The target is a MoaD/ThiS family protein from Bacillaceae.

Target sequence: MSVQITFSGSLVNQSTPEVWNVLEEEFESVILLLKKEKPSLYKKIIDSNGNFRSFVGVYLNGTQLEGHFKDIKLRQNDEVLFIGSVAGG

Starting antibody Fv, with VH and VL each numbered sequentially: VH: EVQLVESGGGLVQPGGSLRLSCAASGYPFEYFYLHWVRQAPGKGLEWVGMIQPQNGDTRFNPNFKDRFTISADTSKNTAYLQMNSLRAEDTAVYYCATSFSSPSYLNYWGQGTLVTVSS VL: DIQMTQSPSSLSASVGDRVTITCKSSQSITDSKNGSNYLAWYQQKPGKAPKLLIYWADRLQSGVPSRFSGSGSGTDFTLTISSLQPEDFATYYCQQFRTLPLTFGQGTKVEIK

The predicted pose of the binder on its target:
């Protein structure tokens, strides 16, 4: 089981994206992994109430995730994109 | 809400040129692939090609023999299909569509613009 | 290039019927390493753009009714509508995405009596 997580270069302050390949079957587990492994990046993405920050776009297989993510299951070949909201749109 | 709006279609004579536009909104334009797909009247779907707007990389269906080019302007969230040396068989509705990766299925589609190549 | 062939080319059915459409590829579109199937299904209503229904052969796109399902592997794939509704009058296309160029089946027109 492999899920690809991409963090855009602007979100991680790099010229190239940061890419993770993970085995997690639940979206919430990816968020917990992010909190553990990259707490500074976690704080850029998740607000104090545990929601996505309004300036961050989160996409699963090309569809924007809105609101709650606790019940979202992840499958083989799923692709998750985290992007920072930038002036270009 | 994702929106893709094609424009620039119309009547053109054989041998002519036409430039189509696809104006995109509601998603992060530069991070998704933008595709052109056409459908001749009463016929099925034919993939024309695609661009990754972030870096300008393009790929084409070889059936078009370099007559078509695809470009994008990320400052305007717009992709273009330049069609040259048009033939009657290029008559079709031209759609733009998106994907997150490549090769891939196509998540969102515009409503299309009609190109008619006729004397 | 991978050619995609659908059958039937058209069909008529009554509301409530189970409808099955098949799609065959000229070569396998199943990943030899992980078994994933590089196939999508689209619905196109008259005068409208195609709409994604199914991806990875059996995964339902968000907002698509659960009466739609997909199955298959290798070269043989199926779209099923479990209980046909009046709004399902449309043409359905399969599409492979294992290799470029992306290629589509010729379409199956579903008419409701």
């Amino acid at each position: 089981m492999s899920v690809q997580i991409t963090f855009s270069g602007s979100l991680v302050n790099q010229s190239t994206p940061e890419v993770w390949n993970v085995l997690e079957e639940e979206f919430e587990s990816v968020i917990l992994l992010l909190k553990k492994e990259k707490p500074s990046l976690y704080k850029k993405i998740i607000d104090s109430n545990g929601n996505f920050r309004s300036f961050v776009g989160v996409y699963l297989n090309g569809t924007q995730l809105e609101g709650h993510f606790k019940d979202i299951k992840l499958r083989q070949n799923d692709e998750v994109l985290f992007i920072g909201s930038v002036a270009g749109g | 809400e994702v929106q893709l709006v094609e424009s620039g279609g119309g009547l053109v004579q054989p041998g002519g040129s036409l430039r189509l536009s696809c104006a995109a909104s509601g998603y992060p334009f530069e991070y998704f692939y933008l595709h052109w797909v056409r459908q001749a009247p009463g016929k099925g779907l034919e993939w024309v090609g695609m661009i990754q707007p972030q870096n300008g990389d393009t790929r084409f269906n070889p059936n078009f023999k370099d007559r078509f080019t695809i470009s994008a302007d990320t400052s305007k969230n717009t992709a273009y299909l330049q069609m040259n040396s048009l033939r009657a068989e290029d008559t079709a509705v031209y759609y733009c569509a998106t994907s997150f990766s490549s090769p891939s299925y196509l998540n969102y589609w515009g409503q299309g613009t009609l190109v008619t190549v006729s004397s | 290039d991978i050619q995609m062939t659908q059958s039937p080319s058209s069909l008529s059915a009554s509301v409530g019927d189970r409808v099955t459409i098949t799609c065959k590829s000229s070569q396998s579109i199943t990943d030899s390493k992980n078994g994933s199937n590089y196939l999508a299904w689209y619905q196109q209503k008259p005068g409208k753009a195609p709409k994604l229904l199914i991806y990875w052969a059996d995964r339902l796109q968000s907002g698509v009714p659960s009466r739609f399902s997909g199955s298959g592997s290798g070269t043989d794939f199926t779209l099923t509508i479990s209980s046909l509704q009046p709004e399902d009058f449309a043409t359905y296309y399969c599409q492979q995405f294992r290799t470029l160029p992306l290629t589509f089946g010729q379409g199956t027109k579903v008419e409701i009596k």

All structures here are computer models of the complex, and the binding outcomes are predictions drawn from them, not measurements.

## Mutant 1: VH Q54→L

VH Q54, in CDR-H2, has no steady contact with the target in the starting design, which serves as the first parent. With Q54→L, predicted affinity rises. The leucine packs against target P17, whose nonpolar ring probably suits a hydrocarbon side chain better than a polar amide. This mutant becomes the parent.

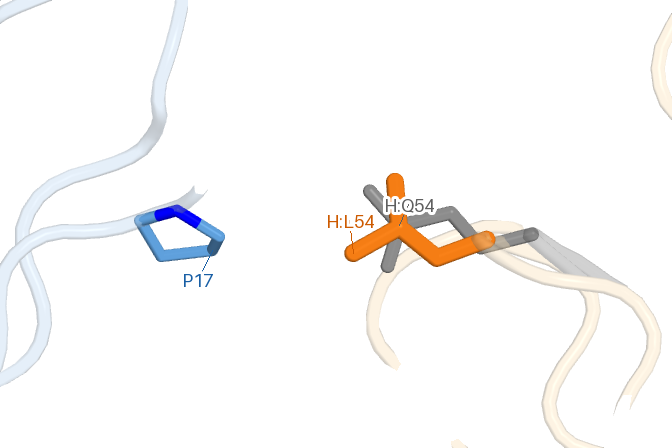
VH Q54→L beside target P17, with the old side chain in gray, the new one in orange and the target's residues in blue. The close-ups each come from a single predicted structure, whose polar contacts are dashed; the text follows the consensus of the predictions, so the two can differ.

## Mutant 2: VH P28→T

P28→T replaces a CDR-H1 proline that rests against target Y59 and I83. Computed binding goes down sharply, and the mutant cannot be placed on the target with confidence. Proline both offers a nonpolar surface and restricts the backbone, so threonine may cost the loop some of its packing and some of its shape. The parent keeps P28.

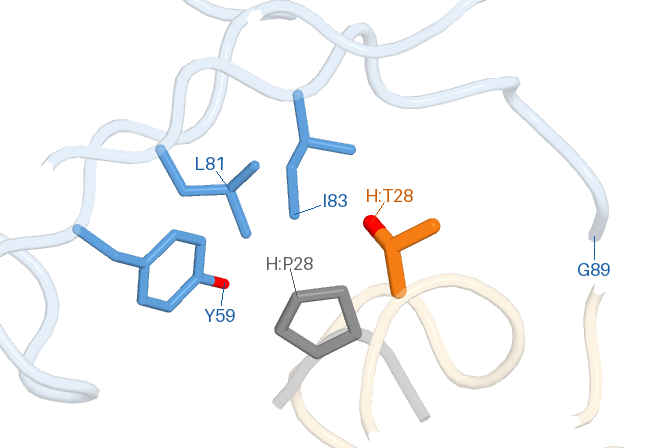
VH P28→T with target Y59, L81, I83 and G89.

## Mutant 3: VH P28→Q

P28→Q puts a longer, flexible side chain in place of the same proline on target Y59 and I83. The mutation is strongly disfavored by the calculation. Again no reliable bound arrangement emerges, so there are no new contacts to inspect. Together with the threonine result, this suggests that polar side chains are a poor match for this hydrophobic patch. The parent is unchanged.

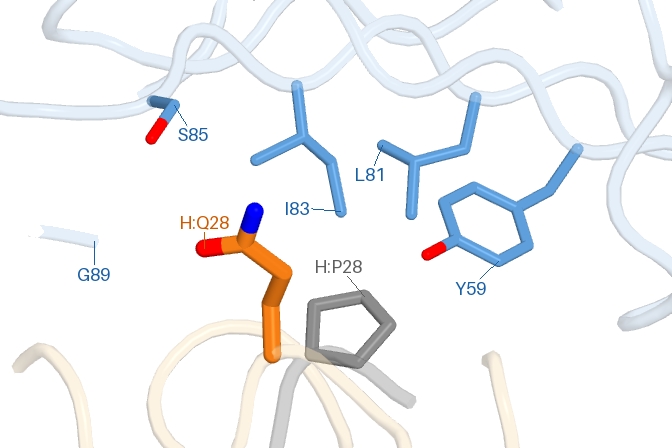
VH P28→Q with target Y59, L81, I83, S85 and G89.

## Mutant 4: VH S102→T/N107→L

Both mutations lie in CDR-H3, where S102 has no steady target contact and N107 hydrogen-bonds to the backbone of target N61. The modelled interaction gets stronger. L107 gives up the hydrogen bond and packs against target G62, while T102 makes no lasting contact in this model. Glycine leaves its backbone exposed, and a leucine may cover it well, but the gain cannot be assigned to either mutation alone. Both are carried into the new parent.

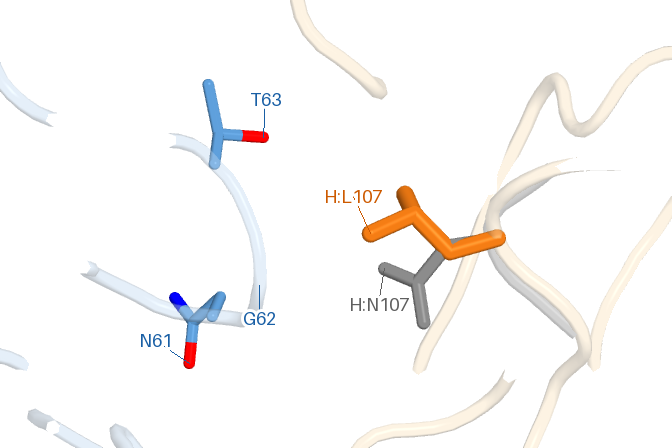
VH N107→L with target N61, G62 and T63.

## Mutant 5: VH L107→E

L107→E introduces a negative charge where the leucine lies against target G62. This mutant is predicted to bind far worse, and its position on the target is uncertain. A carboxylate close to the backbone of the target's N61–G62 loop would probably shed water without finding a positive partner. L107 stays.

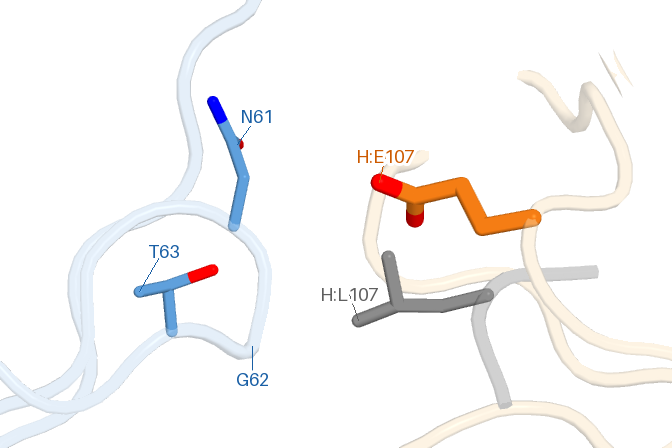
VH L107→E with target N61, G62 and T63.

## Mutant 6: VH S101→T

VH S101, in CDR-H3, hydrogen-bonds to target E79, and S101→T keeps its hydroxyl while adding a methyl group. Predicted affinity rises substantially. T101 bonds to E79 through its backbone as well as its side chain. Next to it, VH F100 gains packing against target Y59, N61 and G62, while VH L107 loses its packing on G62. The branched threonine probably steadies the loop in a shape that serves both E79 binding and the seating of F100. This mutant becomes the parent.

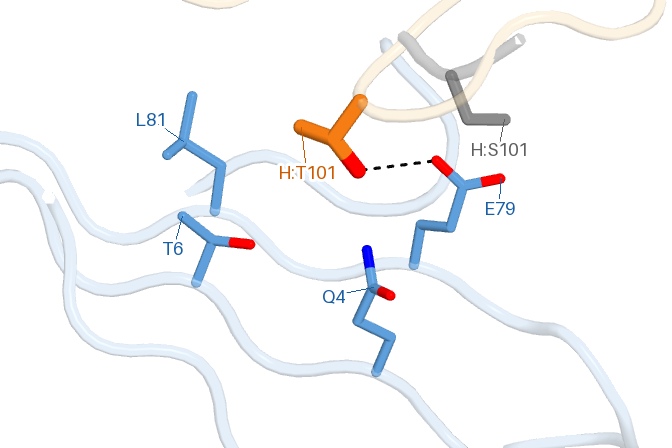
VH S101→T with target Q4, T6, E79 and L81.

## Mutant 7: VH F100→H/T101→I

In the parent, VH F100 lies against target Y59, N61, G62, E79, V80 and L81, and VH T101 hydrogen-bonds to E79. With F100→H/T101→I, the modelled interaction gets weaker.

H100 forms hydrogen bonds to E79 and the G62 backbone but no longer reaches V80 or L81. I101 keeps the backbone bond to E79 and packs on E79 and L81, but has no hydroxyl to offer. VH F32 picks up target Y59, while VH T102 loses a backbone bond that it makes to E79 in the parent. The exchange of polar and nonpolar roles seems to fit the site less well, although the two mutations are not separated. Neither is kept.

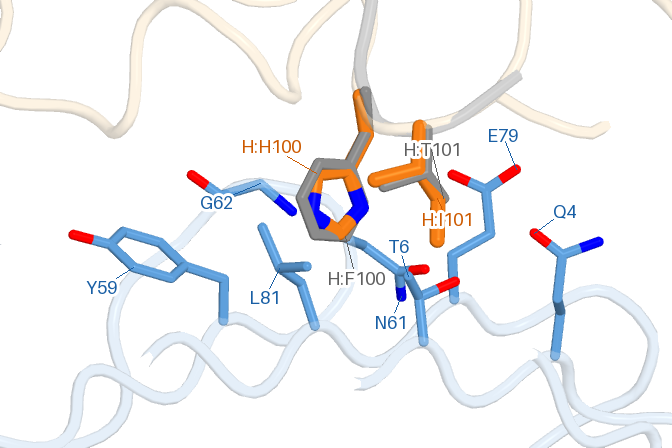
VH F100→H/T101→I with target Q4, T6, Y59, N61, G62, E79 and L81.

## Mutant 8: VL S36→K

VL S36, in CDR-L1, hydrogen-bonds to target N77, and S36→K makes it long and positively charged. Computed binding drops steeply. The lysine lies against target Q76, and the bond to N77 is gone. A short hydroxyl side chain appears to match the distance to N77, and the added charge may also sit badly near target R75. The parent retains S36.

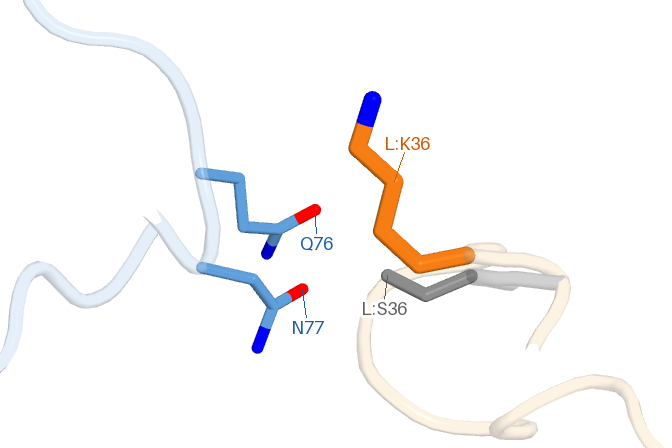
VL S36→K with target Q76 and N77.

## Mutant 9: VH P28→F

P28→F places an aromatic ring where the proline meets target Y59 and I83. The mutant is predicted to bind worse. F28 keeps these partners and reaches target V86, and VH F32 gains contact with Y59, but VH F100 loses target V80. Unlike threonine and glutamine, phenylalanine preserves a defined pose, consistent with a preference for nonpolar groups here. Its bulk, or the loss of proline's rigidity, may explain why it still falls short. P28 remains.

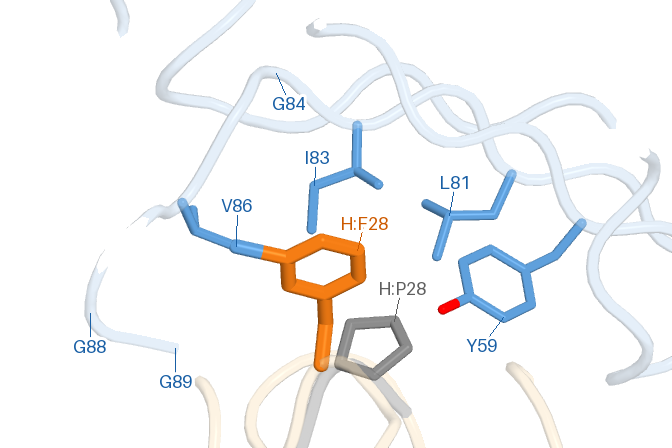
VH P28→F with target Y59, L81, I83, G84, V86, G88 and G89.

## Mutant 10: VL S36→E/R59→Q

VL S36 bonds to target N77. VL R59, in CDR-L2, forms a salt bridge with target D78, hydrogen-bonds to the Q76 backbone and packs against R75 despite their like charges. Predicted affinity falls with S36→E/R59→Q. E36 makes a salt bridge with R75 in place of the N77 bond, and Q59 retains only the packing on R75. The new ion pair and the relief of charge repulsion apparently do not repay the lost bonds to Q76, N77 and D78. The parent is unchanged.

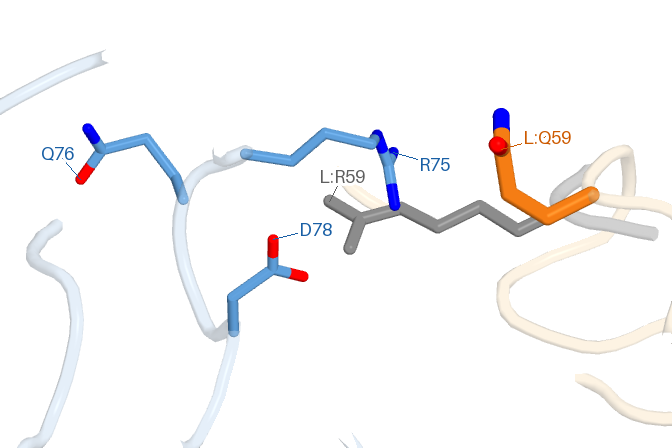
VL R59→Q with target R75, Q76 and D78.

## Mutant 11: VH E30→G/VL R59→N

VH E30, in CDR-H1, has no steady target contact, whereas VL R59 engages target R75, Q76 and D78. The calculation heavily disfavors E30→G/R59→N. G30 makes no contact either, N59 only packs on R75, and VH T102 loses its backbone bond to target E79. Losing the arginine's salt bridge and hydrogen bond is a plausible cause, but glycine could also loosen CDR-H1. Neither mutation is carried forward.

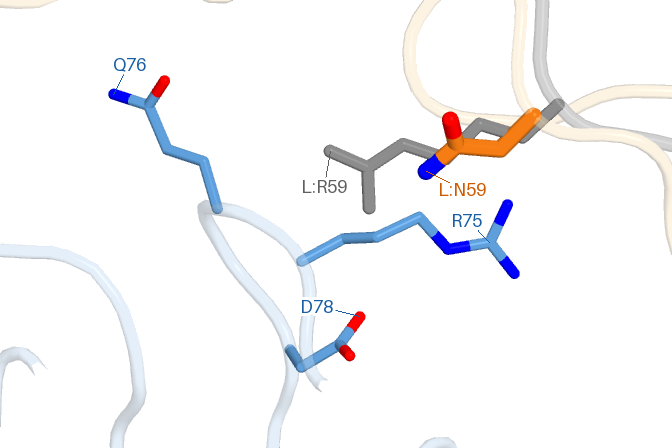
VL R59→N with target R75, Q76 and D78.

## Mutant 12: VH T101→N

T101→N substitutes an amide for the threonine whose hydroxyl and backbone both bond to target E79. The modelled interaction becomes much weaker. N101 packs on E79 and still hydrogen-bonds to it, but the backbone bond disappears. VH F100 loses target Y59 and N61, VH Y31 loses a bond to the target G9 backbone, and VH L107 returns to G62.

These changes partly reverse those seen with S101→T. Since serine and asparagine both bond to E79, threonine's advantage probably lies in how it positions the loop. The parent keeps T101.

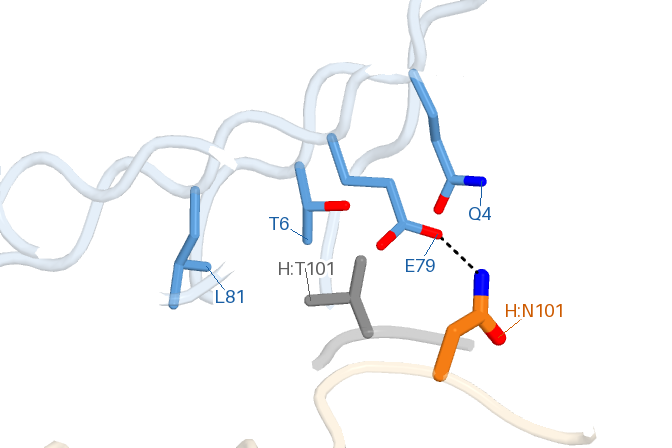
VH T101→N with target Q4, T6, E79 and L81.

## Mutant 13: VH Y27→F

Y27→F removes the hydroxyl from a CDR-H1 tyrosine that only grazes target Y59. Computed binding is essentially unchanged. F27 makes the same marginal contact, so the hydroxyl seems to contribute little. With no clear gain, Y27 is retained.

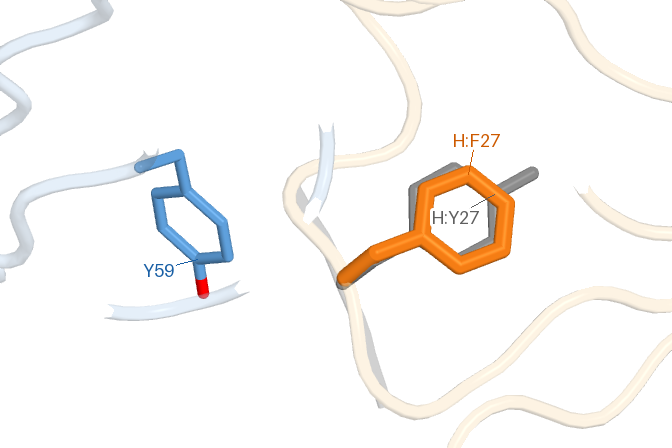
VH Y27→F with target Y59.

## Mutant 14: VH F100→V/VL R59→S

F100→V/R59→S shortens the VH ring that spans target Y59, N61, G62 and E79 to L81, along with the VL arginine that engages target R75, Q76 and D78. Predicted affinity falls sharply. V100 touches only E79, and S59 only hydrogen-bonds to R75. VH T101 loses its backbone bond to E79, and VH Y31 loses target G9 and P17.

New contacts appear from VH T101 to E79, VH L107 to G62 and VL S36 to Q76, but do not compensate. Both replacements are probably too short to do the work of the originals, though their shares of the loss are unknown. The parent stands.

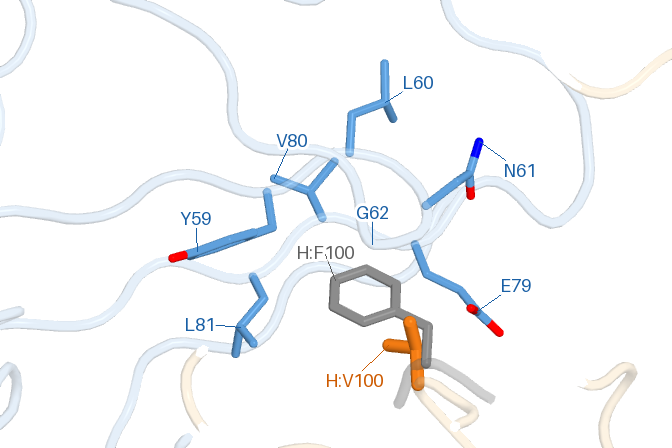
VH F100→V with target Y59, L60, N61, G62, E79, V80 and L81.

## Mutant 15: VH L107→D

In the current parent, VH L107 only brushes target N61 and G62. L107→D is predicted to bind much worse, and the model settles on no dependable pose. So slight a contact does not by itself explain the loss. Glutamate has a similar effect, while neutral asparagine and leucine both allow a defined complex, which points to the negative charge as the likely problem. L107 is kept.

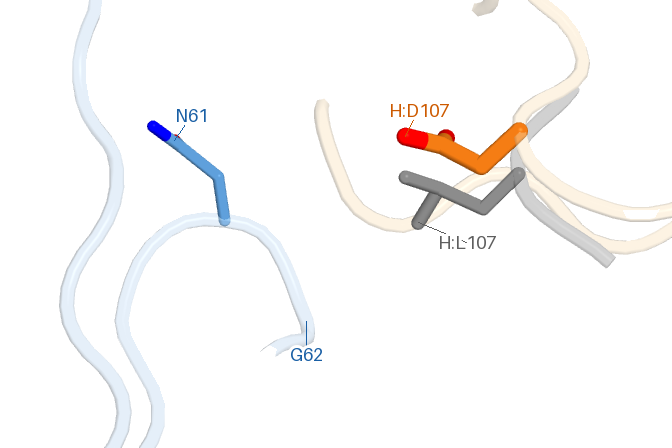
VH L107→D with target N61 and G62.

## Mutant 16: VH E30→H/Y105→T

VH E30 has no steady target contact, and VH Y105, in CDR-H3, lies at the very edge of target N61. Computed binding goes down with E30→H/Y105→T. Neither new residue contacts the target consistently, and VH L107 regains its packing on G62. The contacts do not account for the decline, and neither mutation is adopted.

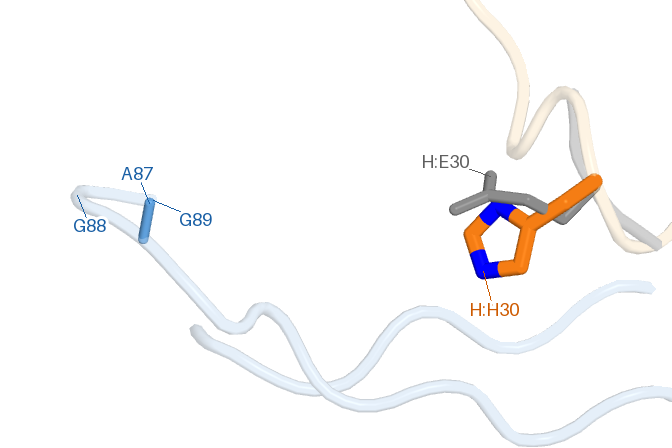
VH E30→H with target A87, G88 and G89.

## The resulting design

The best design is mutant 6, which carries VH Q54→L/S101→T/S102→T/N107→L and an unaltered VL. It is predicted to bind far better than the starting antibody, and its modelled interface is a confident one.

Final sequence: VH: EVQLVESGGGLVQPGGSLRLSCAASGYPFEYFYLHWVRQAPGKGLEWVGMIQPLNGDTRFNPNFKDRFTISADTSKNTAYLQMNSLRAEDTAVYYCATSFTTPSYLLYWGQGTLVTVSS VL: DIQMTQSPSSLSASVGDRVTITCKSSQSITDSKNGSNYLAWYQQKPGKAPKLLIYWADRLQSGVPSRFSGSGSGTDFTLTISSLQPEDFATYYCQQFRTLPLTFGQGTKVEIK

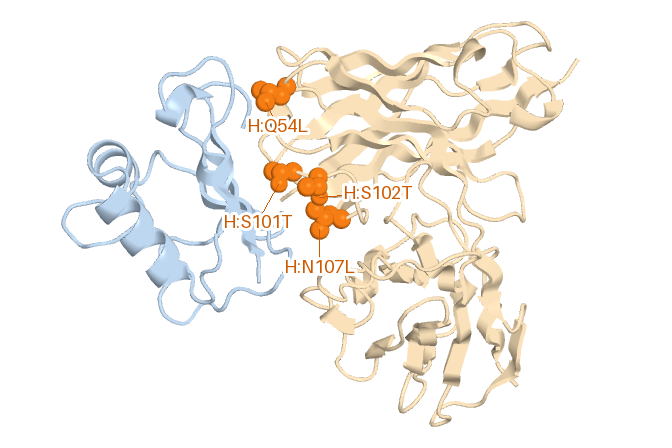
The whole final complex, with the target in pale blue, the binder in pale orange and the side chains that differ from the start as orange spheres.

## What the predictions favor

On the target's nonpolar surface, the predictions favor a compact proline at VH 28 against Y59 and I83, and a leucine at VH 54 against P17. VH Y31, which is not varied, covers target S8, P17, L81 and I83 and bonds to the G9 backbone. A large hydrophobic ring at VH 100 spans Y59, N61, G62 and E79 to L81, although its replacements are tested only alongside other mutations.

Target E79 is the polar anchor for CDR-H3. In the final model, VH T101 and T102 each bond to it through backbone and side chain, and the clearest single gain comes from the small, branched, hydroxyl-bearing residue at 101. Nearby, the calculation favors an uncharged side chain at VH 107.

VL holds the target's R75–D78 loop. The favored arrangement is a short hydrogen-bonding residue at VL 36 for N77 and an arginine at VL 59 for D78 and the Q76 backbone, supported by VL N34, Y55 and W56. The evidence for the arginine comes only from double mutants.

The changes to avoid, by these predictions, are polar or bulky residues at VH 28, asparagine at VH 101, acidic residues at VH 107, lysine at VL 36, and combinations that give up VH F100 or VL R59.